# Side-chain substitutions in a minibinder against Legionella NodS

The site on nodulation protein S (NodS) from Legionella poses a mixed chemical problem. Aromatic side chains from its helices, loops and a strand lie among acidic and basic residues, so a binder must cover nonpolar surface while accommodating charges of both signs. The starting design, a 66-residue minibinder, meets this surface with its second and third helices.

Target sequence: MRNKEADFFEAMYKKDPDPWKFASSEYELNRYKQIYNALNYKYYDLILEPACSIGVLTEQLSTLANSVKAFDISSRAVSLATKRCAHLSNVSISCNSIEDYSIERNADLIILSEIGYYFDSKRWRKIVTHLIEKSPKSTIFLASHWLGYSQDHNISGDEVHLIIHSINELSFEYGERNANFRIDRWKKK

Starting binder sequence: MKEKYEEKLEEFGENFDSFSDEEQIEQAEDIYDLLKDWVENADDLSDDEKSESYRLFKFKMLKLFS

Computed backbone of the complex, before any changes:
Amino acid sequence: MRNKEADFFEAMYKKDPDPWKFASSEYELNRYKQIYNALNYKYYDLILEPACSIGVLTEQLSTLANSVKAFDISSRAVSLATKRCAHLSNVSISCNSIEDYSIERNADLIILSEIGYYFDSKRWRKIVTHLIEKSPKSTIFLASHWLGYSQDHNISGDEVHLIIHSINELSFEYGERNANFRIDRWKKK
Amino acid sequence: MKEKYEEKLEEFGENFDSFSDEEQIEQAEDIYDLLKDWVENADDLSDDEKSESYRLFKFKMLKLFS
């Protein structure tokens, strides 16, 4: 799909392969380390990572699973992530929207990182409910979101996590929070 | 540098629809250069504040180009 947003992404990634500093910022690297530490208590069969951007977290997740399936709505981000992960035989990356993604193979871990506040509460609940309904018992869900304020967000990072937490099929397992981001993990009952 | 970046970003947001599609992209690229000049040369910003600055730029642009 070609539109103003896609043209903007293409231009920015052409100008800078890491324009948001996901690969180099100390903040993001620390957040990824905390996500990894929340997950490395087990080894997974298939990890699903929506909104993988340029694949920095994806590459780290590949050490925890037999397979990682990641996707992003930006075809340029997908191209960069594919290049970053090219040395990994267990990673596949595709161009998809989380709203219309069809799960073809059951994941035992689903990552929801820095994605929820782009949706209003009704759309986010629909997305999360669908993912949970399509997932087998014992699937792990991990979410991590920035907690700062932006007038350009539809819901806050805390509201993103509250919506996930409200879903009765999930059992809360672990959470951590600081001034800048939070991480929560659940298991499907 | 911060003031220059913020002024250009605000002006761009207020006048976004008055620019051609090509000008919108060129302006966004120029404003990104101002952001980098400020953030990467600031000695009063923590790593968290630098990351926040890039994130806020991204959010603003995605809203404008939506």

All structures and changes in binding described here are computed, and none is measured in the laboratory. Each step makes one or more substitutions in the running best, initially the starting design, and is compared with it.

## The target's N-terminal helix and Trp20

Step 1 changes lysine 58 to leucine, with a predicted loss in complex formation. The lysine lies against target Trp20, and the leucine keeps that contact while also reaching Phe9. The added nonpolar contact does not explain the loss, and the lysine stays.

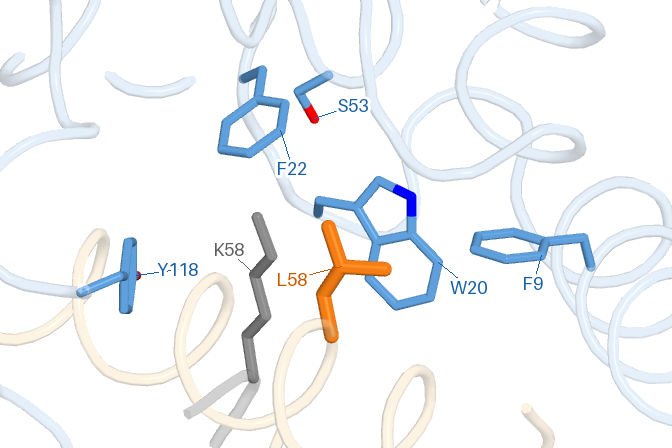
Lysine 58 to leucine, with the old side chain in gray, the new one in orange and target residues, including Phe9, Trp20 and Tyr118, in blue. In every panel, a dashed line is a polar contact in that particular model; the text goes by what most predictions agree on, which may be fewer bonds.

In step 2, glutamate 29 to leucine yields a binder predicted to grip the target more firmly. The glutamate in helix 2 touches only target Lys15, whereas the leucine also covers Ala11 and Met12, a patch that probably suits a hydrocarbon better than a carboxylate. Binder Arg55 also gains a hydrogen bond to target Tyr117. This design becomes the running best.

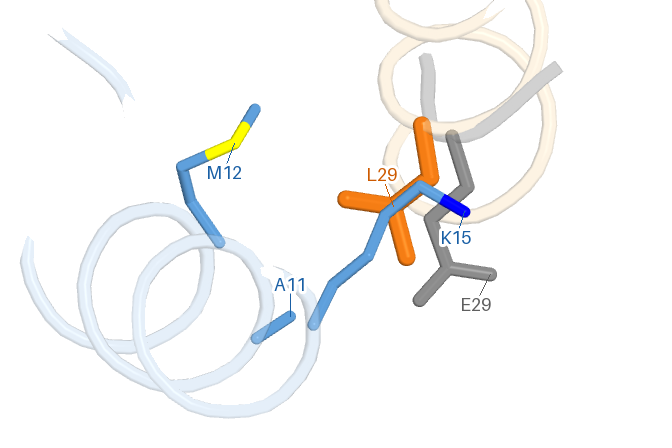
Glutamate 29 to leucine, with target Ala11, Met12 and Lys15.

## Along binder helix 3

Step 3, glutamate 52 to arginine, gives a far looser binder in the prediction and is dropped. Both side chains rest on target Trp146, but binder Arg55 loses its hydrogen bond to Tyr117 and sits near the like charge of target Arg31. Reversing the charge one helical turn from Arg55 may unsettle that residue.

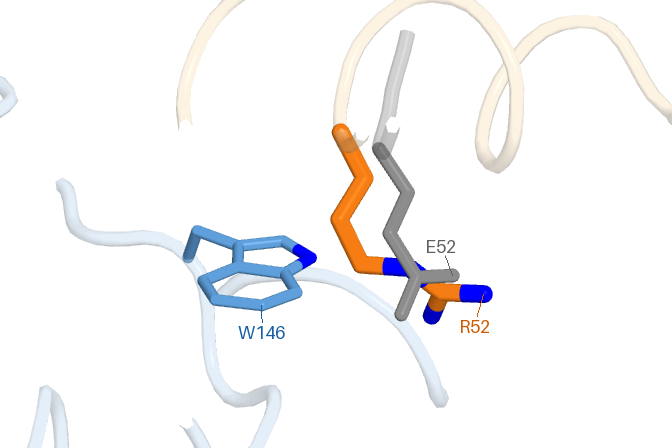
Glutamate 52 to arginine, with target Trp146.

Step 4 changes phenylalanine 65 to isoleucine, and the computed consequence is a loss. Isoleucine still touches target Lys4 and Phe8, as well as Glu5, but the backbone hydrogen bond to Glu5 disappears. The ring, which is retained, may position the end of the helix better than a branched side chain does.

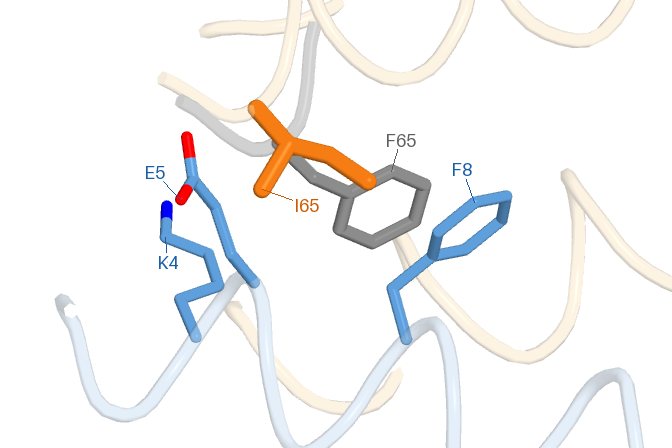
Phenylalanine 65 to isoleucine, with target Lys4, Glu5 and Phe8.

Step 5 pairs serine 51 to glutamine with phenylalanine 57 to tyrosine, yielding a firmer predicted grip. Serine only touches target Tyr27, while the longer glutamine also meets Glu28 and hydrogen-bonds to Ser25 and the Trp20 backbone. Tyrosine keeps the phenylalanine's contacts with target Met12 and Trp20. The new hydrogen bonds are a plausible cause, but neither substitution is tested alone. Both enter the running best.

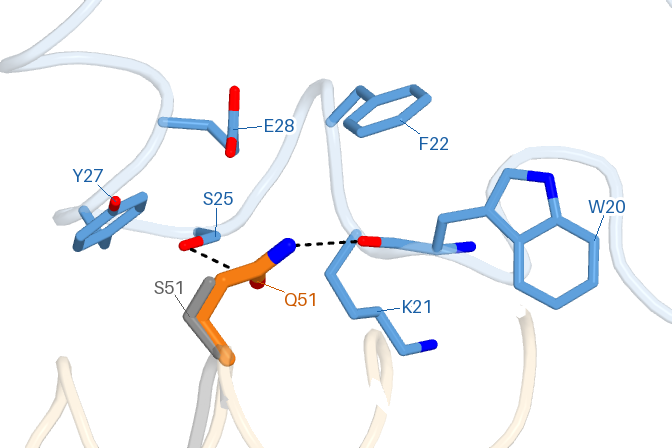
Serine 51 to glutamine, with target residues including Trp20, Ser25, Tyr27 and Glu28.

## The Trp20 loop and the aromatic cluster around Trp146

In step 6, tyrosine 54 to leucine makes the modelled binding far weaker and is discarded. The tyrosine lies along target Lys21, and the variant has no reliably placed complex. Leucine may be too short to cover this stretch of loop.

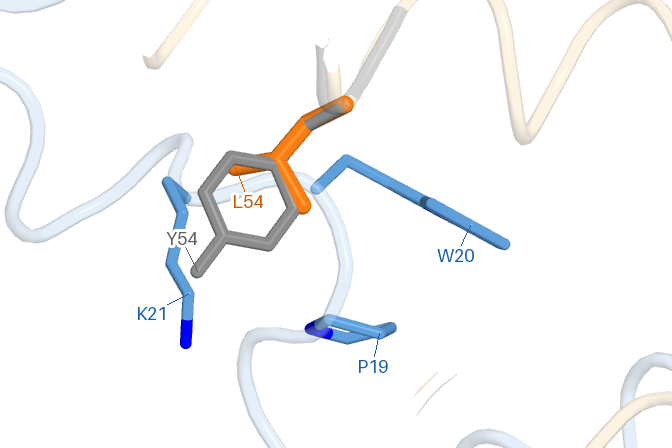
Tyrosine 54 to leucine, overlaid on the earlier design's pose, with target Pro19, Trp20 and Lys21.

Step 7 changes phenylalanine 59 to asparagine, with a large predicted loss. The ring nestles among target Tyr117, Tyr118, Trp146, Ser150 and His153, and asparagine exchanges all of this for a hydrogen bond to Asp152. Binder Arg55 also loses its salt bridge to target Glu114. A small amide apparently cannot fill the aromatic pocket, and phenylalanine stays.

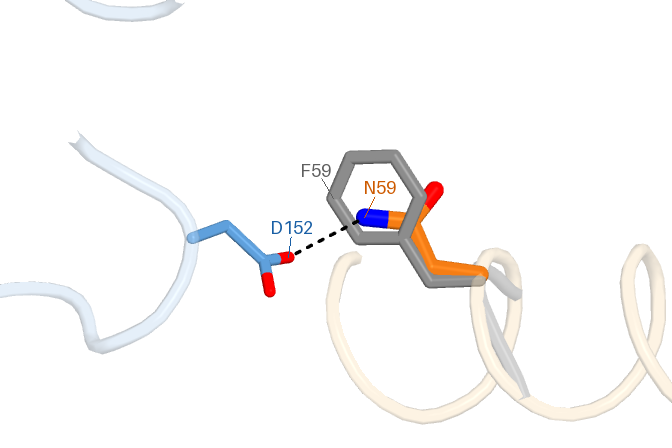
Phenylalanine 59 to asparagine, with the old binder overlaid on the new pose and target Asp152 shown.

Step 8, tyrosine 54 to glutamine, yields a binder expected to hold the target far less firmly. No dependable binding arrangement emerges, so the variant is set aside. Like leucine, glutamine may lack the reach or breadth that tyrosine offers target Lys21.

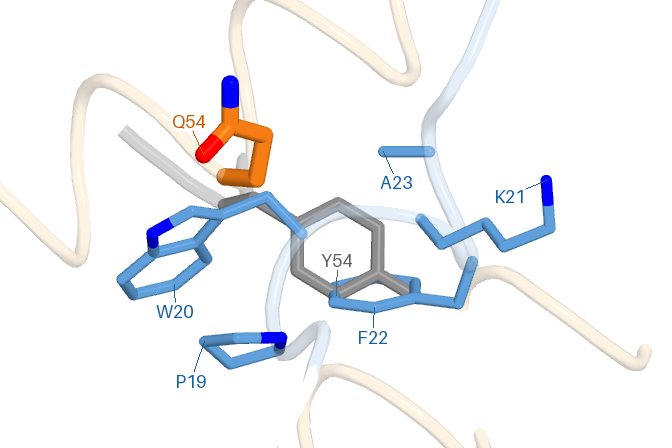
Tyrosine 54 to glutamine, with target residues Pro19 through Ala23.

Step 9 combines glutamine 51 to lysine with lysine 58 to leucine and gives a looser predicted binder. Lys51 keeps the hydrogen bond to the target's Trp20 backbone and forms a salt bridge with Glu28, but loses the bond to Ser25. Leu58 adds contacts with target Phe9 and Pro19. Since Leu58 alone is unfavorable in step 1, the loss cannot be assigned to Lys51. Neither is kept.

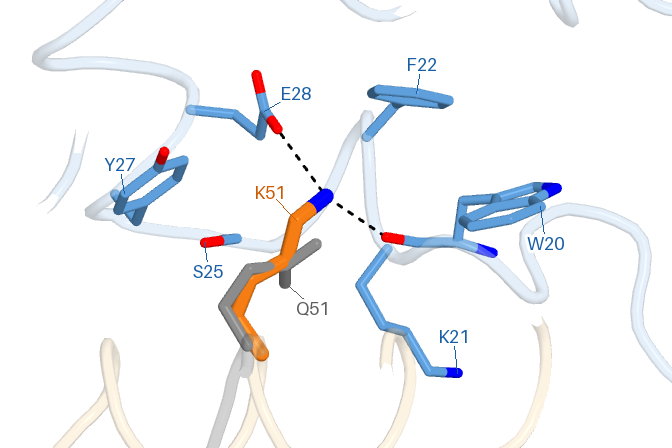
Glutamine 51 to lysine, with target residues including Trp20, Ser25 and Glu28.

Step 10 changes phenylalanine 59 to leucine, at a large computed cost to complex formation. The binder can no longer be placed with confidence, and the variant is dropped. Nonpolar character alone seems insufficient among the target's rings, which may require the size and flat face of phenylalanine.

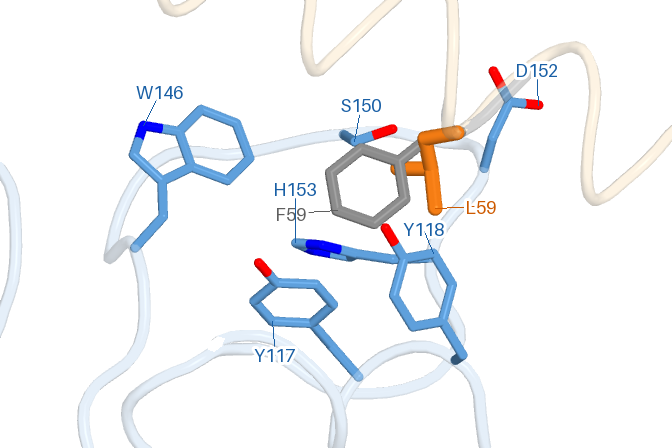
Phenylalanine 59 to leucine, overlaid on the earlier design's pose, with target residues including Tyr117, Tyr118, Trp146 and His153.

## Target Phe8 and the flanking loops

In step 11, methionine 61 to tyrosine yields a far weaker predicted grip. The flexible methionine fits against target Phe8, whereas the tyrosine variant has no trustworthy bound position. A bulky, rigid ring may crowd this spot, and methionine remains.

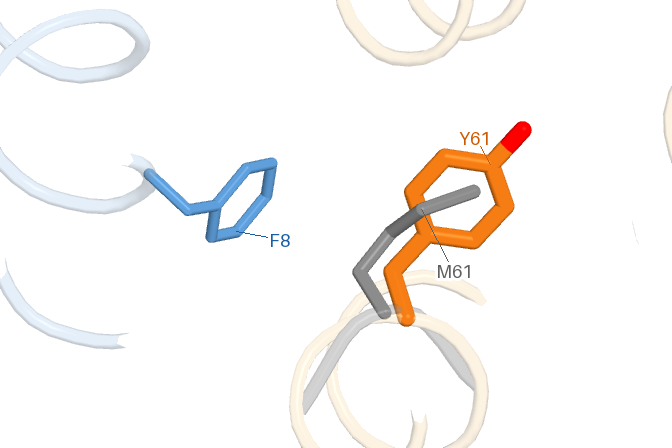
Methionine 61 to tyrosine, overlaid on the earlier design's pose, with target Phe8.

Step 12, lysine 36 to glutamate, gives a binder predicted to be roughly equivalent to the running best. Lysine forms a salt bridge with target Asp16 but lies near the positive Lys21, and glutamate reverses both relationships. Either charge meets attraction and repulsion, which probably explains the tie. Lysine is retained.

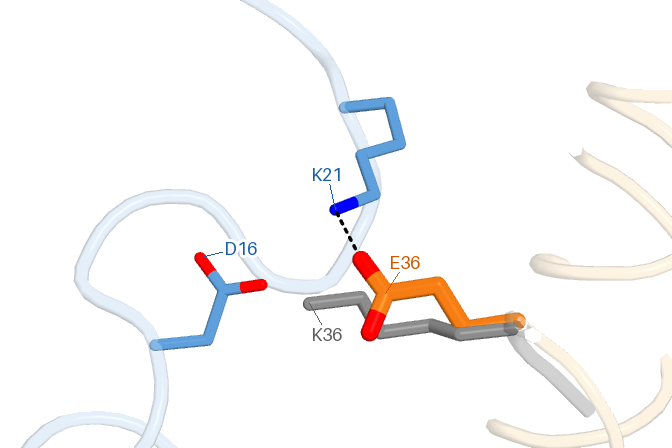
Lysine 36 to glutamate, with target Asp16 and Lys21.

Step 13 changes tyrosine 54 to arginine, with no appreciable difference in modelled binding. Arginine keeps the contact with target Lys21 and adds Trp20. Binder Asp47 gains hydrogen bonds to the backbone of target Glu26 and Tyr27, while binder Lys36 loses its salt bridge and Gln51 its bond to Ser25. Arginine and tyrosine are both long with broad, flat groups, which may distinguish them from leucine and glutamine. The running best keeps tyrosine.

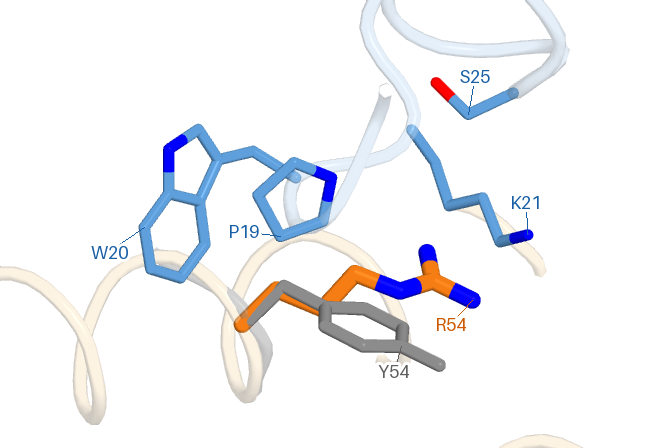
Tyrosine 54 to arginine, with target Pro19, Trp20, Lys21 and Ser25.

In step 14, phenylalanine 59 to lysine yields a binder computed to grip far less firmly, and it is not kept. The position of the binder becomes uncertain. Lysine brings a charge to the target's aromatic pocket and, like asparagine and leucine, lacks the ring that appears to fit there.

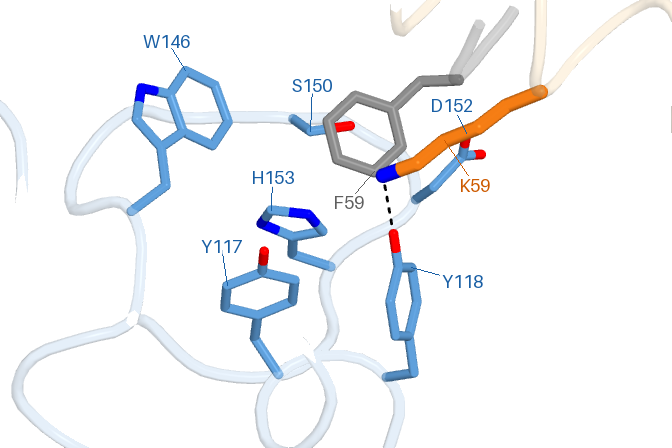
Phenylalanine 59 to lysine, with target residues including Tyr117, Tyr118, Trp146 and Asp152.

## Target Lys4, Phe9 and Asp152

Step 15 applies glutamine 24 to glutamate together with lysine 63 to alanine, giving a far looser predicted binder. Glu24 replaces a hydrogen bond to target Lys4 with a salt bridge, while Ala63 gives up the lysine's contact with target Asp152. Binder Asp48 also shifts its hydrogen bond from target Asn180 to Trp146. Removing a positive charge beside Asp152 may contribute, but the two effects cannot be separated. Both substitutions are dropped.

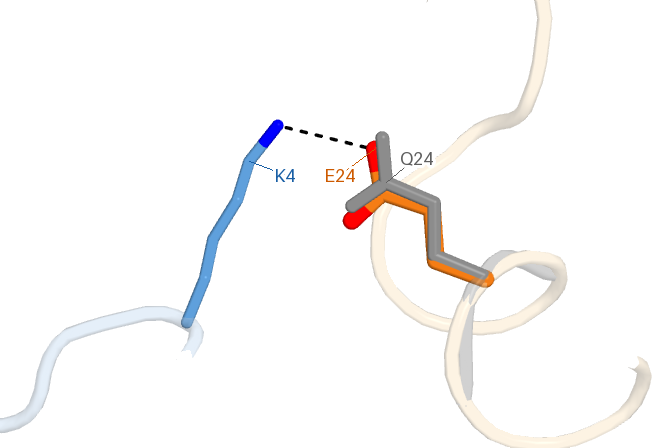
Glutamine 24 to glutamate, with the old binder overlaid on the new pose and target Lys4 shown.

Step 16 changes leucine 62 to isoleucine, with a predicted gain in complex formation. Isoleucine keeps the contacts with target Phe9 and Tyr118 and releases Glu5, which binder Phe65 now touches. Binder Ile25 and Tyr57 also come against target Phe8. Moving the side-chain branch may let the neighbors settle more closely on the target's helix. This design becomes the running best.

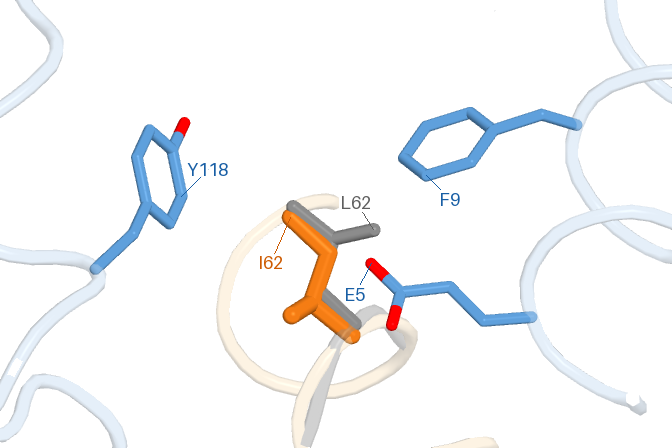
Leucine 62 to isoleucine, with target Glu5, Phe9 and Tyr118.

In step 17, lysine 60 to arginine yields a binder expected to grip about as firmly as the running best. Both residues form a salt bridge with target Asp152, so either positive group seems adequate. Lysine stays.

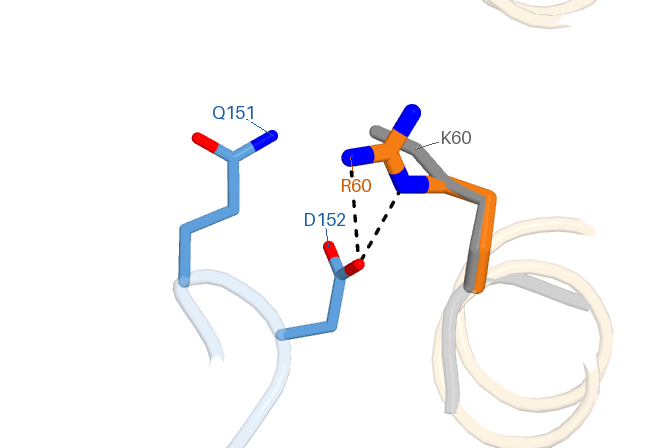
Lysine 60 to arginine, with target Gln151 and Asp152.

## What the target asks of a binder

The best design overall comes from step 16 and carries Leu29, Gln51, Tyr57 and Ile62. It is predicted to bind far better than the starting design, with a confidently modelled interface.

Final binder sequence: MKEKYEEKLEEFGENFDSFSDEEQIEQALDIYDLLKDWVENADDLSDDEKQESYRLYKFKMIKLFS

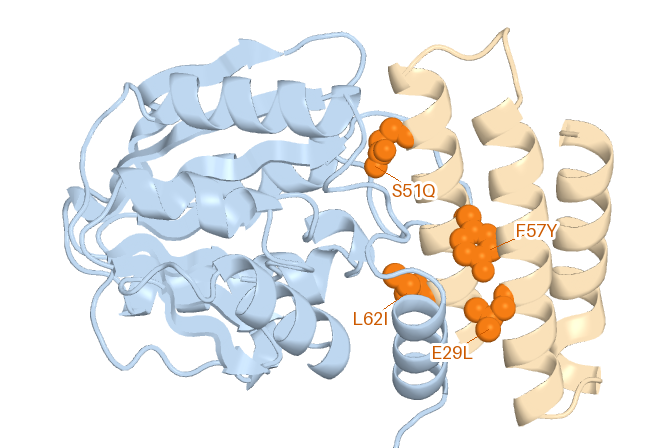
The final complex, with the target in pale blue, the binder in pale orange and the side chains that differ from the start as orange spheres.

The predictions favor a nonpolar core of well-matched shapes. Binder position 59 calls for phenylalanine in the pocket around target Tyr117, Tyr118 and Trp146, and position 54 for a long, broad side chain, tyrosine or arginine, along target Lys21. The target's N-terminal helix is best matched by binder Leu29, Met61, Ile62 and Phe65.

Around this core, the predictions favor binder Gln51, hydrogen-bonded to the target's Trp20 loop and introduced together with Tyr57. They also favor keeping Glu52 and Lys58. Position 60 accepts lysine or arginine opposite target Asp152, and position 36 tolerates either charge.

The choices to avoid are asparagine, leucine or lysine at 59, leucine or glutamine at 54, tyrosine at 61, arginine at 52, leucine at 58, isoleucine at 65, and Glu24 combined with Ala63. An added salt bridge or nonpolar contact does not by itself ensure better predicted binding at this site.